# Covering a Helical and Loop Surface on a DUF4878 Domain Protein

## The surface and the starting binder

The surface covered by the binder combined a greasy, aromatic-rich helical face with the edge of a strand and two loops, one carrying proline and tryptophan, the other lysine and histidine. It belongs to a DUF4878 domain-containing protein from Spirochaetota.

Target sequence: MKSKYFLLFCLLFIIFTSCSTEKQCAQTINKYISYSKEGQFDRIYNNLLTGPALDSFSYFVADMAQDKSSEKFNEIVNTYRKIKKIKIIQIEPYENDEVAIKFQLIRKDGVVEDTPWWRFKKEDGKMKIMKFSKH

The starting binder was a 93-residue minibinder that met this surface with its second and third helices.

Starting binder sequence: SEEEEEILSELEDLLSELEDLLSEFEEVPKSEEGKERRRRIRRAFIKVFEELIDIIEDALEKGIVKSPKIRKKASKIAFDAHYLYIFRLFEAQ

On the target's helices, the binder's third helix covered Tyr59, Phe60, Lys72, Ile76, Thr79 and Tyr80. Binder Phe79 sat among Phe60, Met64, Lys72 and Ile76, while binder Phe90 reached Thr79 and the strand residues Leu105 and Arg107. The second helix ran past the target loops, with binder Glu50 near Pro116 and Trp117, and binder Glu57 and Glu61 near Lys131 and Phe132. The structures and binding effects described here are all computed from structural models; none was measured in an experiment.

## The proline loop, the strand edge and the first helical contacts

The first mutant carried Tyr85Ile, in the binder's third helix. Tyr85 had rested on target Pro116, and its side chain had hydrogen-bonded to the backbone of target Asp114. In the Tyr85Ile variant, recognition of the target was predicted to be poorer, and the starting binder remained the current lead. The model did not settle on a reliable placement for the mutant, so no new contacts could be read. Isoleucine is greasy but cannot form a side-chain hydrogen bond, which probably left the loop backbone without its partner.

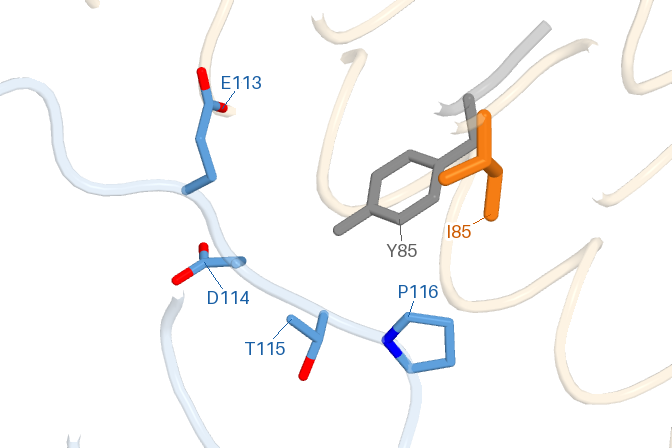
Close-up of Tyr85Ile near target residues Glu113, Asp114, Thr115 and Pro116, with the old side chain gray, the new one orange and the target blue. Throughout, dashed lines are the polar contacts of just the one model drawn; the text goes by what most predictions agree on, which may be fewer bonds.

The next mutant combined Ile53Leu in the second helix with Gln93Tyr in the binder's C-terminal loop. Ile53 had lain against target Phe132; Gln93 had touched Val111 and Glu113 and hydrogen-bonded to Glu113. Judged against the current lead, the pair was predicted to confer diminished binding to the target, and neither mutation was kept. Again the predicted arrangement was too uncertain to show what either new side chain did. The contacts give no explanation, and the two effects cannot be separated.

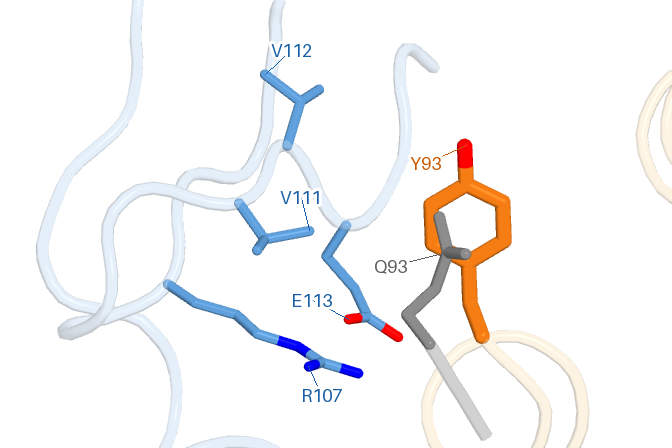
Close-up of Gln93Tyr near target residues Arg107, Val111, Val112 and Glu113.

Arg42Met and Asp54Lys, both in the second helix, came together in the following mutant. Arg42 had made only slight contact with target Val112 and Glu113, whereas Asp54 had hydrogen-bonded to target Ser133. The binder bearing Arg42Met and Asp54Lys was predicted to engage the target less tightly than the current lead did, so both were dropped. No dependable pose emerged. Asp54Lys reversed the charge beside a loop that carries target Lys134, a plausible source of repulsion, but Arg42Met changed charge as well and the share of each is unknown.

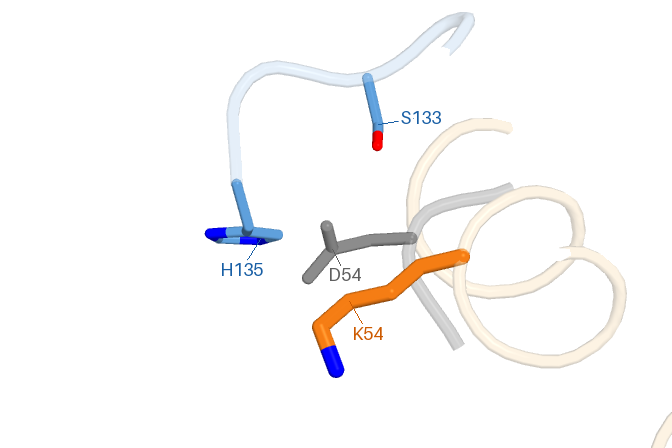
Close-up of Asp54Lys near target residues Ser133 and His135.

Leu60Gln changed a second-helix residue that had only grazed target Pro52 and Ser56. Benchmarked against the current lead, the Leu60Gln variant ranked lower for predicted binding and was set aside. Its placement was also unreliable, so the new contacts are unknown. Glutamine is close to leucine in size but polar, which suggests that this spot preferred a greasy side chain.

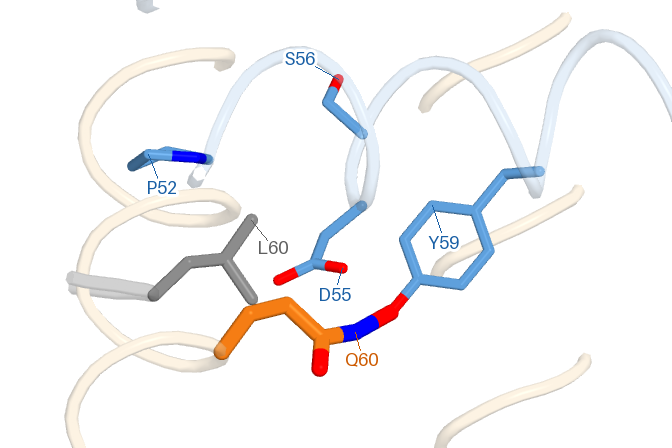
Close-up of Leu60Gln near target residues Pro52, Asp55, Ser56 and Tyr59.

The next mutant paired Arg42Lys with Phe90Asp, near the end of the third helix. Arg42 still had its light contact with Val112 and Glu113. Phe90 had covered target Thr79, Leu105, Arg107 and Glu113, and its own backbone had hydrogen-bonded to Arg107. In the Arg42Lys and Phe90Asp variant, recognition of the target was predicted to be poorer, and the lead did not change. No new contacts could be assigned with confidence. Aspartate is small and charged and cannot replace the broad greasy surface of a phenyl ring, so Phe90Asp may have been the costlier change, though this mutant alone does not show it.

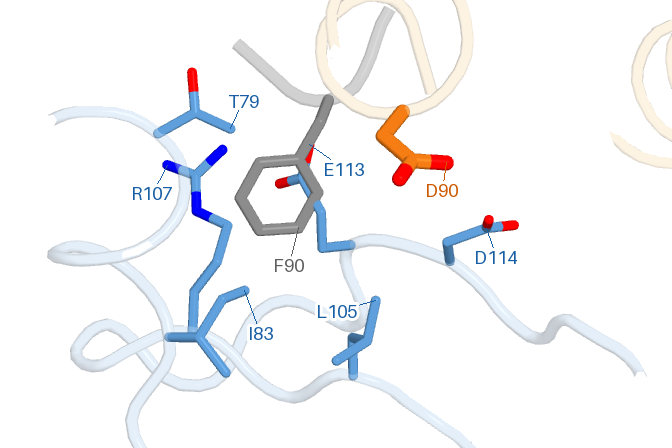
Close-up of Phe90Asp near target residues Thr79, Ile83, Leu105, Arg107, Glu113 and Asp114.

## The Ser133 loop and the helical face

Asp54Glu and Ser75Gly were tried together. Asp54 had hydrogen-bonded to target Ser133, and Ser75, in the third helix, had rested on target Tyr59. Judged against the current lead, the pair was predicted to confer far better binding to the target, and both mutations were carried forward. Glu54 now lay against Ser133 without the earlier hydrogen bond, while Gly75 made only faint contact with Ser56 and Tyr59. Glutamate keeps the negative charge on a longer side chain, but these contacts do not explain so large a gain, and nothing here divides it between the two mutations.

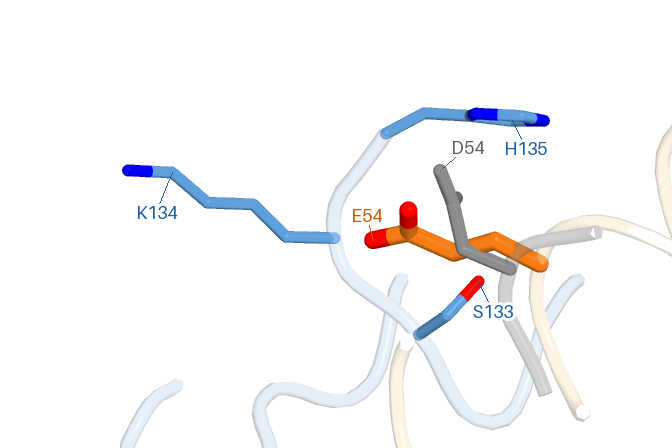
Close-up of Asp54Glu near target residues Ser133, Lys134 and His135.

Ile86Met altered a third-helix residue that had sat on target Thr79 and Tyr80. The binder bearing Ile86Met was predicted to engage the target far more tightly than the current lead did, and Met86 became part of the lead. Met86 now covered Ile76 and Tyr80, and its backbone hydrogen-bonded to Thr79. Elsewhere, binder Glu50 gained contact with Trp117 and Ser133 and a side-chain hydrogen bond to the backbone of Lys134, while binder Arg71 lost its salt bridge with Asp55 and binder Glu91 its contacts with Thr79. Methionine is longer and more flexible than isoleucine, which probably helped it follow this greasy patch.

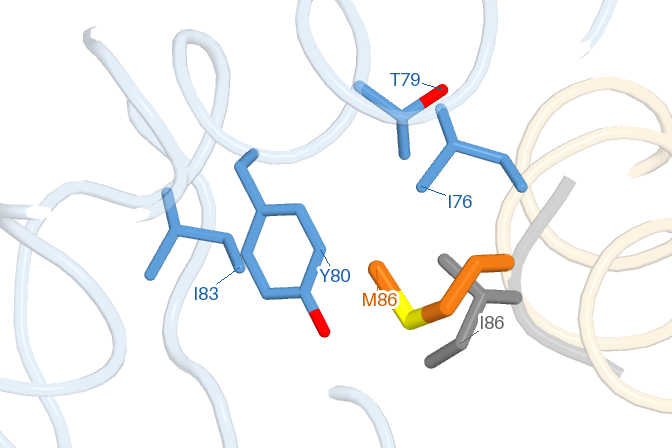
Close-up of Ile86Met near target residues Ile76, Thr79, Tyr80 and Ile83.

Asp80Asn affected a third-helix residue that had made slight contact with target Lys72. Benchmarked against the current lead, the Asp80Asn variant ranked lower for predicted binding, and Asp80 was retained. Asn80 touched Lys72 just as lightly. Since the contact looked much the same, the likeliest difference was the lost negative charge beside a positively charged lysine.

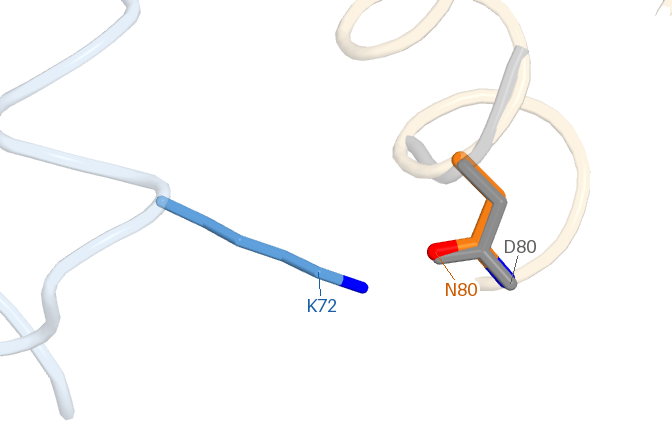
Close-up of Asp80Asn near target residue Lys72.

Ala78Tyr placed a large aromatic side chain in the third helix where alanine had touched only target Phe60. In the Ala78Tyr variant, recognition of the target was predicted to be better, and Tyr78 joined the lead. It spread over Ser56, Tyr59 and Phe60 and hydrogen-bonded to Ser56. Binder Arg42 also gained a salt bridge with Asp114, although binder Tyr85 no longer rested on Pro116. The added aromatic surface probably suited a patch that was itself aromatic.

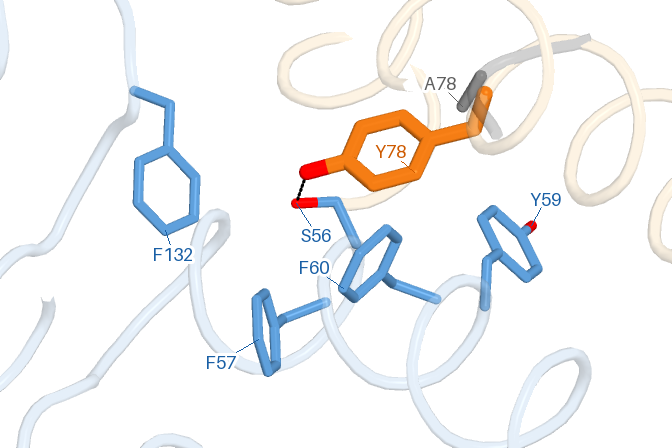
Close-up of Ala78Tyr near target residues Ser56, Phe57, Tyr59, Phe60 and Phe132.

## The acidic edge and the packing between the helices

Arg42Lys was then tested alone, at a point when Arg42 formed a salt bridge with target Asp114. Judged against the current lead, Arg42Lys was predicted to confer about the same binding to the target, and arginine was kept. Lys42 paired with neighboring Glu113 instead, and binder Gln93 lost its contact with Val111. Both side chains are positively charged, and two acidic residues lay within reach, which probably made the exchange easy to absorb.

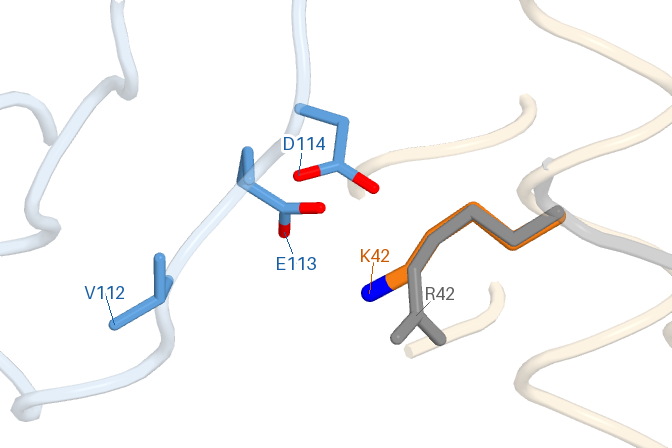
Close-up of Arg42Lys near target residues Val112, Glu113 and Asp114.

Leu89Ile changed a third-helix residue with no steady contact to the target. The binder bearing Leu89Ile was predicted to engage the target far less tightly than the current lead did, and Leu89 stayed. Ile89 made no steady contact either. Arg42 switched its salt bridge from Asp114 to Glu113, Tyr78 lost its contacts with Ser56, and new hydrogen bonds joined binder Arg71 to Tyr59 and binder Glu91 to Thr79. The Arg42 switch had already appeared in a mutant of about equal standing, so it is a poor explanation. Leucine and isoleucine differ in shape, which may have mattered within the binder itself, but the contacts do not show this.

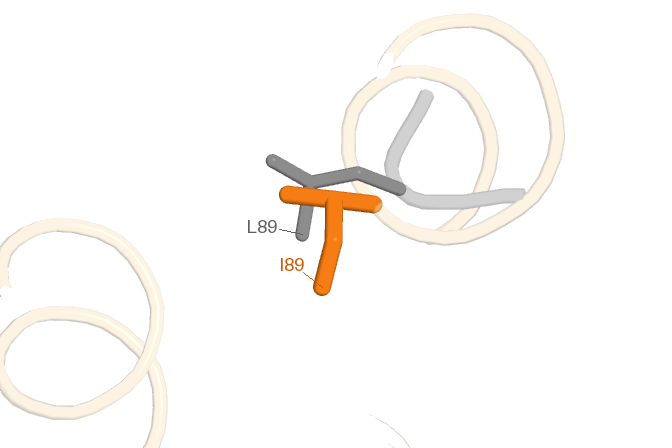
Close-up of Leu89Ile, where no target residue lies close enough to be drawn.

Leu60Phe returned to the second helix, where Leu60 now lay against target Asp55, Ser56 and Tyr59. Benchmarked against the current lead, the Leu60Phe variant ranked far lower for predicted binding, and leucine remained. Phe60 of the binder touched the same three residues. Around it, binder Ile46 lost Asp114, Tyr78 lost its hydrogen bond to Ser56, and Arg42 exchanged its salt bridge with Asp114 for one with Glu113. The larger ring may have been too bulky for the space, since its direct contacts were otherwise preserved.

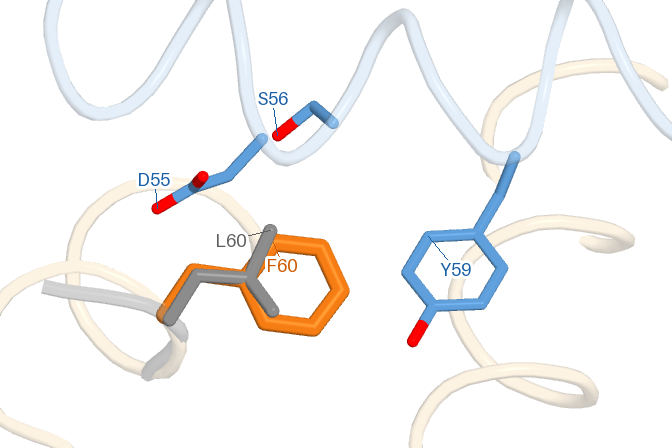
Close-up of Leu60Phe near target residues Asp55, Ser56 and Tyr59.

Ile53His and Leu89Ile were combined next. Ile53 had rested on target Phe132, and Leu89 still had no steady target contact. In the Ile53His and Leu89Ile variant, recognition of the target was predicted to be far poorer, so neither was adopted. His53 still lay against Phe132, and Ile89 lightly brushed Glu113. The Arg42 salt bridge with Asp114 and the Tyr78 hydrogen bond to Ser56 were both gone. Leu89Ile alone had brought a similarly large predicted loss, so the effect of the more polar histidine remains unknown.

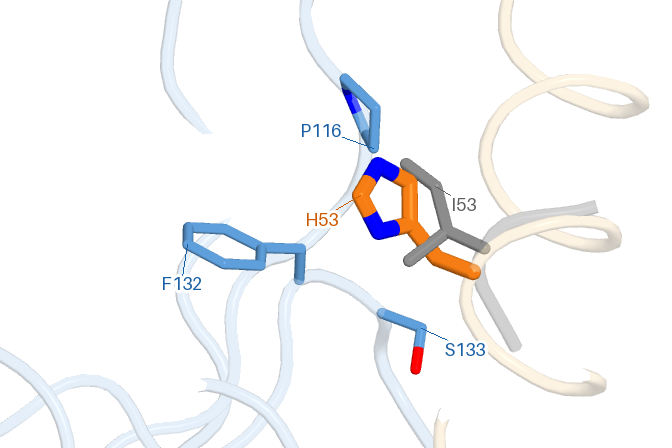
Close-up of Ile53His near target residues Pro116, Phe132 and Ser133.

Leu60Ala and Ala74Val formed the next pair. Leu60 had touched Asp55, Ser56 and Tyr59, while Ala74, in the third helix, had only skimmed Tyr59. Judged against the current lead, the pair was predicted to confer about the same binding to the target, and the lead was left unchanged. Ala60 kept the same three neighbors and Val74 settled on Tyr59. Binder His82 gained Ile76 and a hydrogen bond to Tyr80, while Glu50 lost Trp117, Glu61 lost its salt bridge with Lys131 and Tyr78 lost its hydrogen bond to Ser56. The greasy bulk added at Val74 may have offset that removed at Ala60.

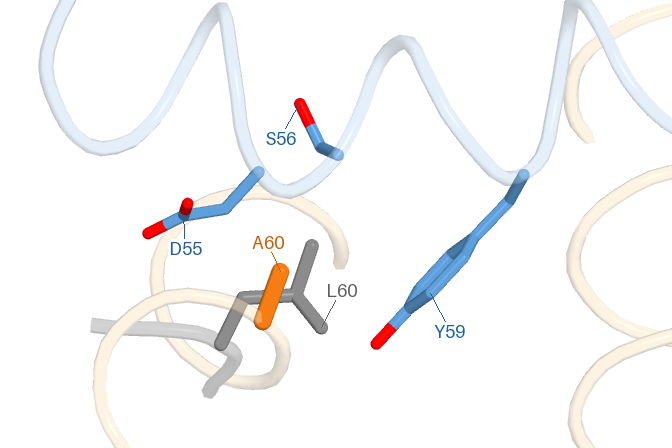
Close-up of Leu60Ala near target residues Asp55, Ser56 and Tyr59.

## Aromatic anchors and the acidic side chains

Tyr78Leu and Tyr85Asn removed two third-helix tyrosines at once. Tyr78 had covered Ser56, Tyr59 and Phe60 and hydrogen-bonded to Ser56; the Tyr85 side chain had hydrogen-bonded to the backbone of Asp114. The binder bearing Tyr78Leu and Tyr85Asn was predicted to engage the target far less tightly than the current lead did, and both tyrosines stayed. The model gave no trustworthy position for the mutant. Loss of two aromatic rings probably contributed, but the separate costs are unknown.

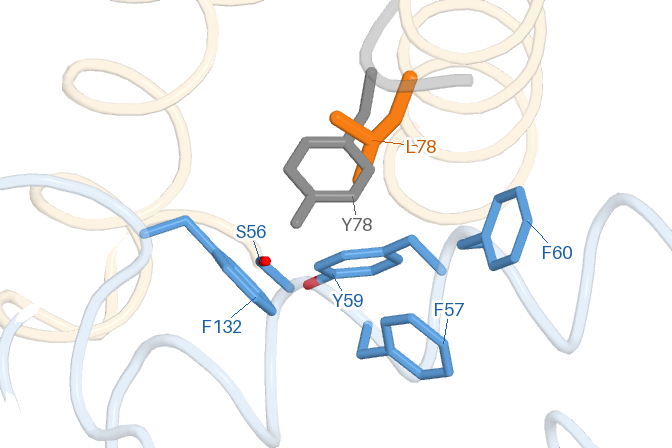
Close-up of Tyr78Leu near target residues Ser56, Phe57, Tyr59, Phe60 and Phe132.

Glu50Gln changed a second-helix residue that had lain against Pro116, Trp117 and Ser133, with its side chain hydrogen-bonded to the backbone of Lys134. Benchmarked against the current lead, the Glu50Gln variant ranked far lower for predicted binding, and glutamate was retained. Gln50 only grazed Thr115, Pro116 and Trp117. Binder Ile46 and Phe49 both lost Pro116, and Tyr78 lost Tyr59, despite new contacts from Arg42 and Tyr85 to Glu113 and from Glu57 to Phe132. Glutamine is nearly the same size but uncharged, so the negative charge probably mattered beside the lysine-bearing loop.

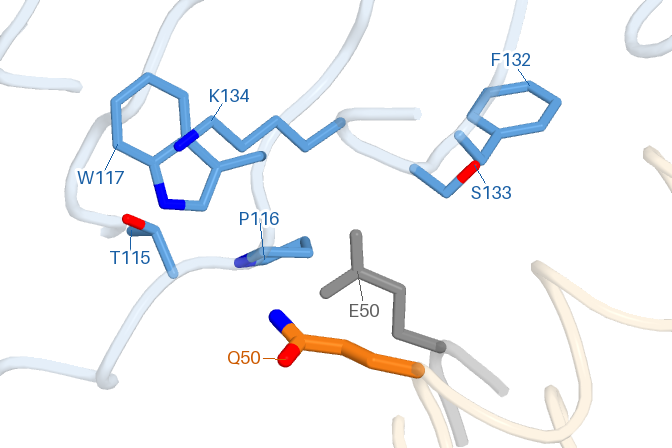
Close-up of Glu50Gln near target residues Thr115, Pro116, Trp117, Phe132, Ser133 and Lys134.

Glu61Ser and Arg71Lys were introduced together. Glu61, in the second helix, had touched Pro52 and formed a salt bridge with Lys131; Arg71, at the start of the third, had rested on Tyr59. In the Glu61Ser and Arg71Lys variant, recognition of the target was predicted to be essentially intact, and the lead again stood. Ser61 still met Pro52 and Lys71 still met Tyr59, though Tyr78 lost its contact with Tyr59. Binder Asp58 took over the salt bridge with Lys131, which probably made up for the missing charge of Glu61.

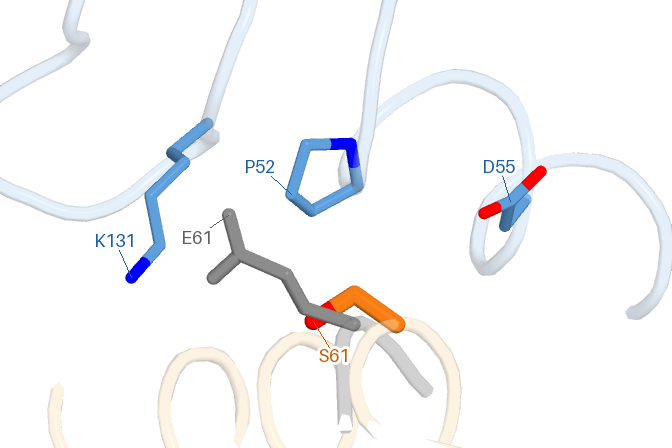
Close-up of Glu61Ser near target residues Pro52, Asp55 and Lys131.

Phe79Gln replaced a third-helix aromatic that had sat among Phe60, Asp63, Lys72 and Ile76. Judged against the current lead, Phe79Gln was predicted to confer far weaker binding to the target, and phenylalanine was kept. Gln79 touched Tyr59, Phe60 and Asp63, and its side chain hydrogen-bonded to the backbone of Tyr59, but contact with Lys72 and Ile76 was gone. Met86 also lost Ile76 and Thr79, and Tyr78 its hydrogen bond to Ser56, while Glu91 gained contacts with Thr79 and Lys82. A polar amide was probably a poor replacement for an aromatic ring on this greasy patch.

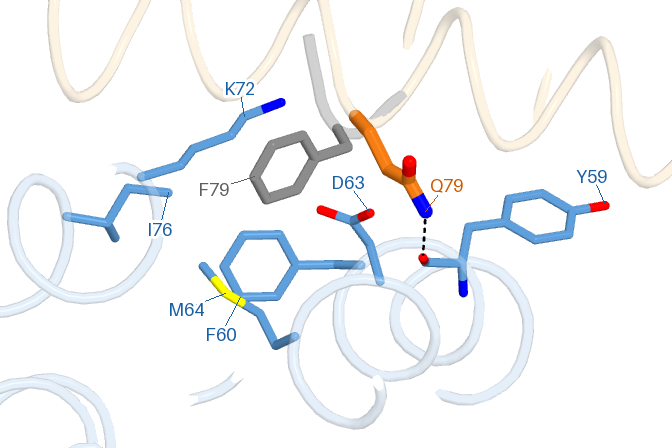
Close-up of Phe79Gln near target residues Tyr59, Phe60, Asp63, Met64, Lys72 and Ile76.

The best design overall was therefore the starting binder with Asp54Glu, Ser75Gly, Ile86Met and Ala78Tyr, predicted to bind far better than the start.

Final binder sequence: SEEEEEILSELEDLLSELEDLLSEFEEVPKSEEGKERRRRIRRAFIKVFEELIEIIEDALEKGIVKSPKIRKKAGKIYFDAHYLYMFRLFEAQ

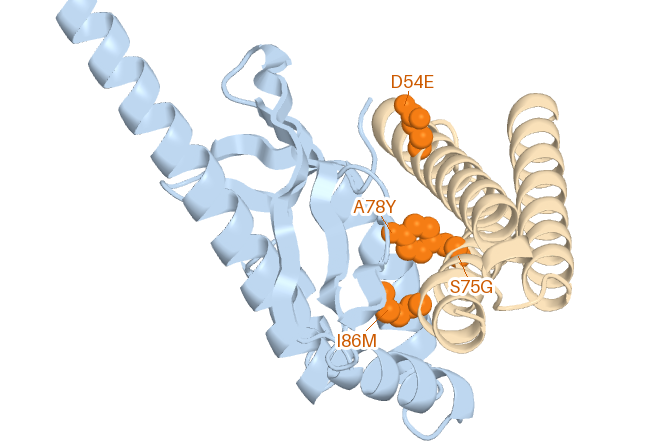
The whole final complex, with the target pale blue, the binder pale orange and the side chains that differ from the start shown as orange spheres.

## What this target wants from a binder

The predictions favor a greasy, largely aromatic third helix against the target's helical face. Phe79 is best left aromatic over Phe60 and Ile76, Tyr78 adds useful cover over Ser56, Tyr59 and Phe60, and a long, flexible methionine suits position 86 near Ile76 and Tyr80. Phe90 and Tyr85 also appear worth keeping. The evidence for Tyr85 is firmer, because its replacement by isoleucine was tested alone.

Along the second helix, the predictions favor acidic side chains facing the loop that contains Ser133 and Lys134. Glu50 has the clearest support, since removing only its charge brought a large predicted loss. Glu54 belongs to the best design, but its benefit was never separated from that of Gly75. Asp80 likewise seems to merit its charge near Lys72. The salt bridge from Glu61 to Lys131 looks more replaceable, and position 42 accepts either arginine or lysine opposite Asp114 and Glu113.

Position 60 calls for a modest greasy side chain: glutamine and phenylalanine were both predicted to be poorer, while alanine was tolerated alongside Ala74Val. Leu89 is best left alone even though it barely meets the target, and the reason remains open. The changes to avoid are polar replacements within the aromatic patch, loss of negative charge near the target's lysines, and extra bulk at position 60.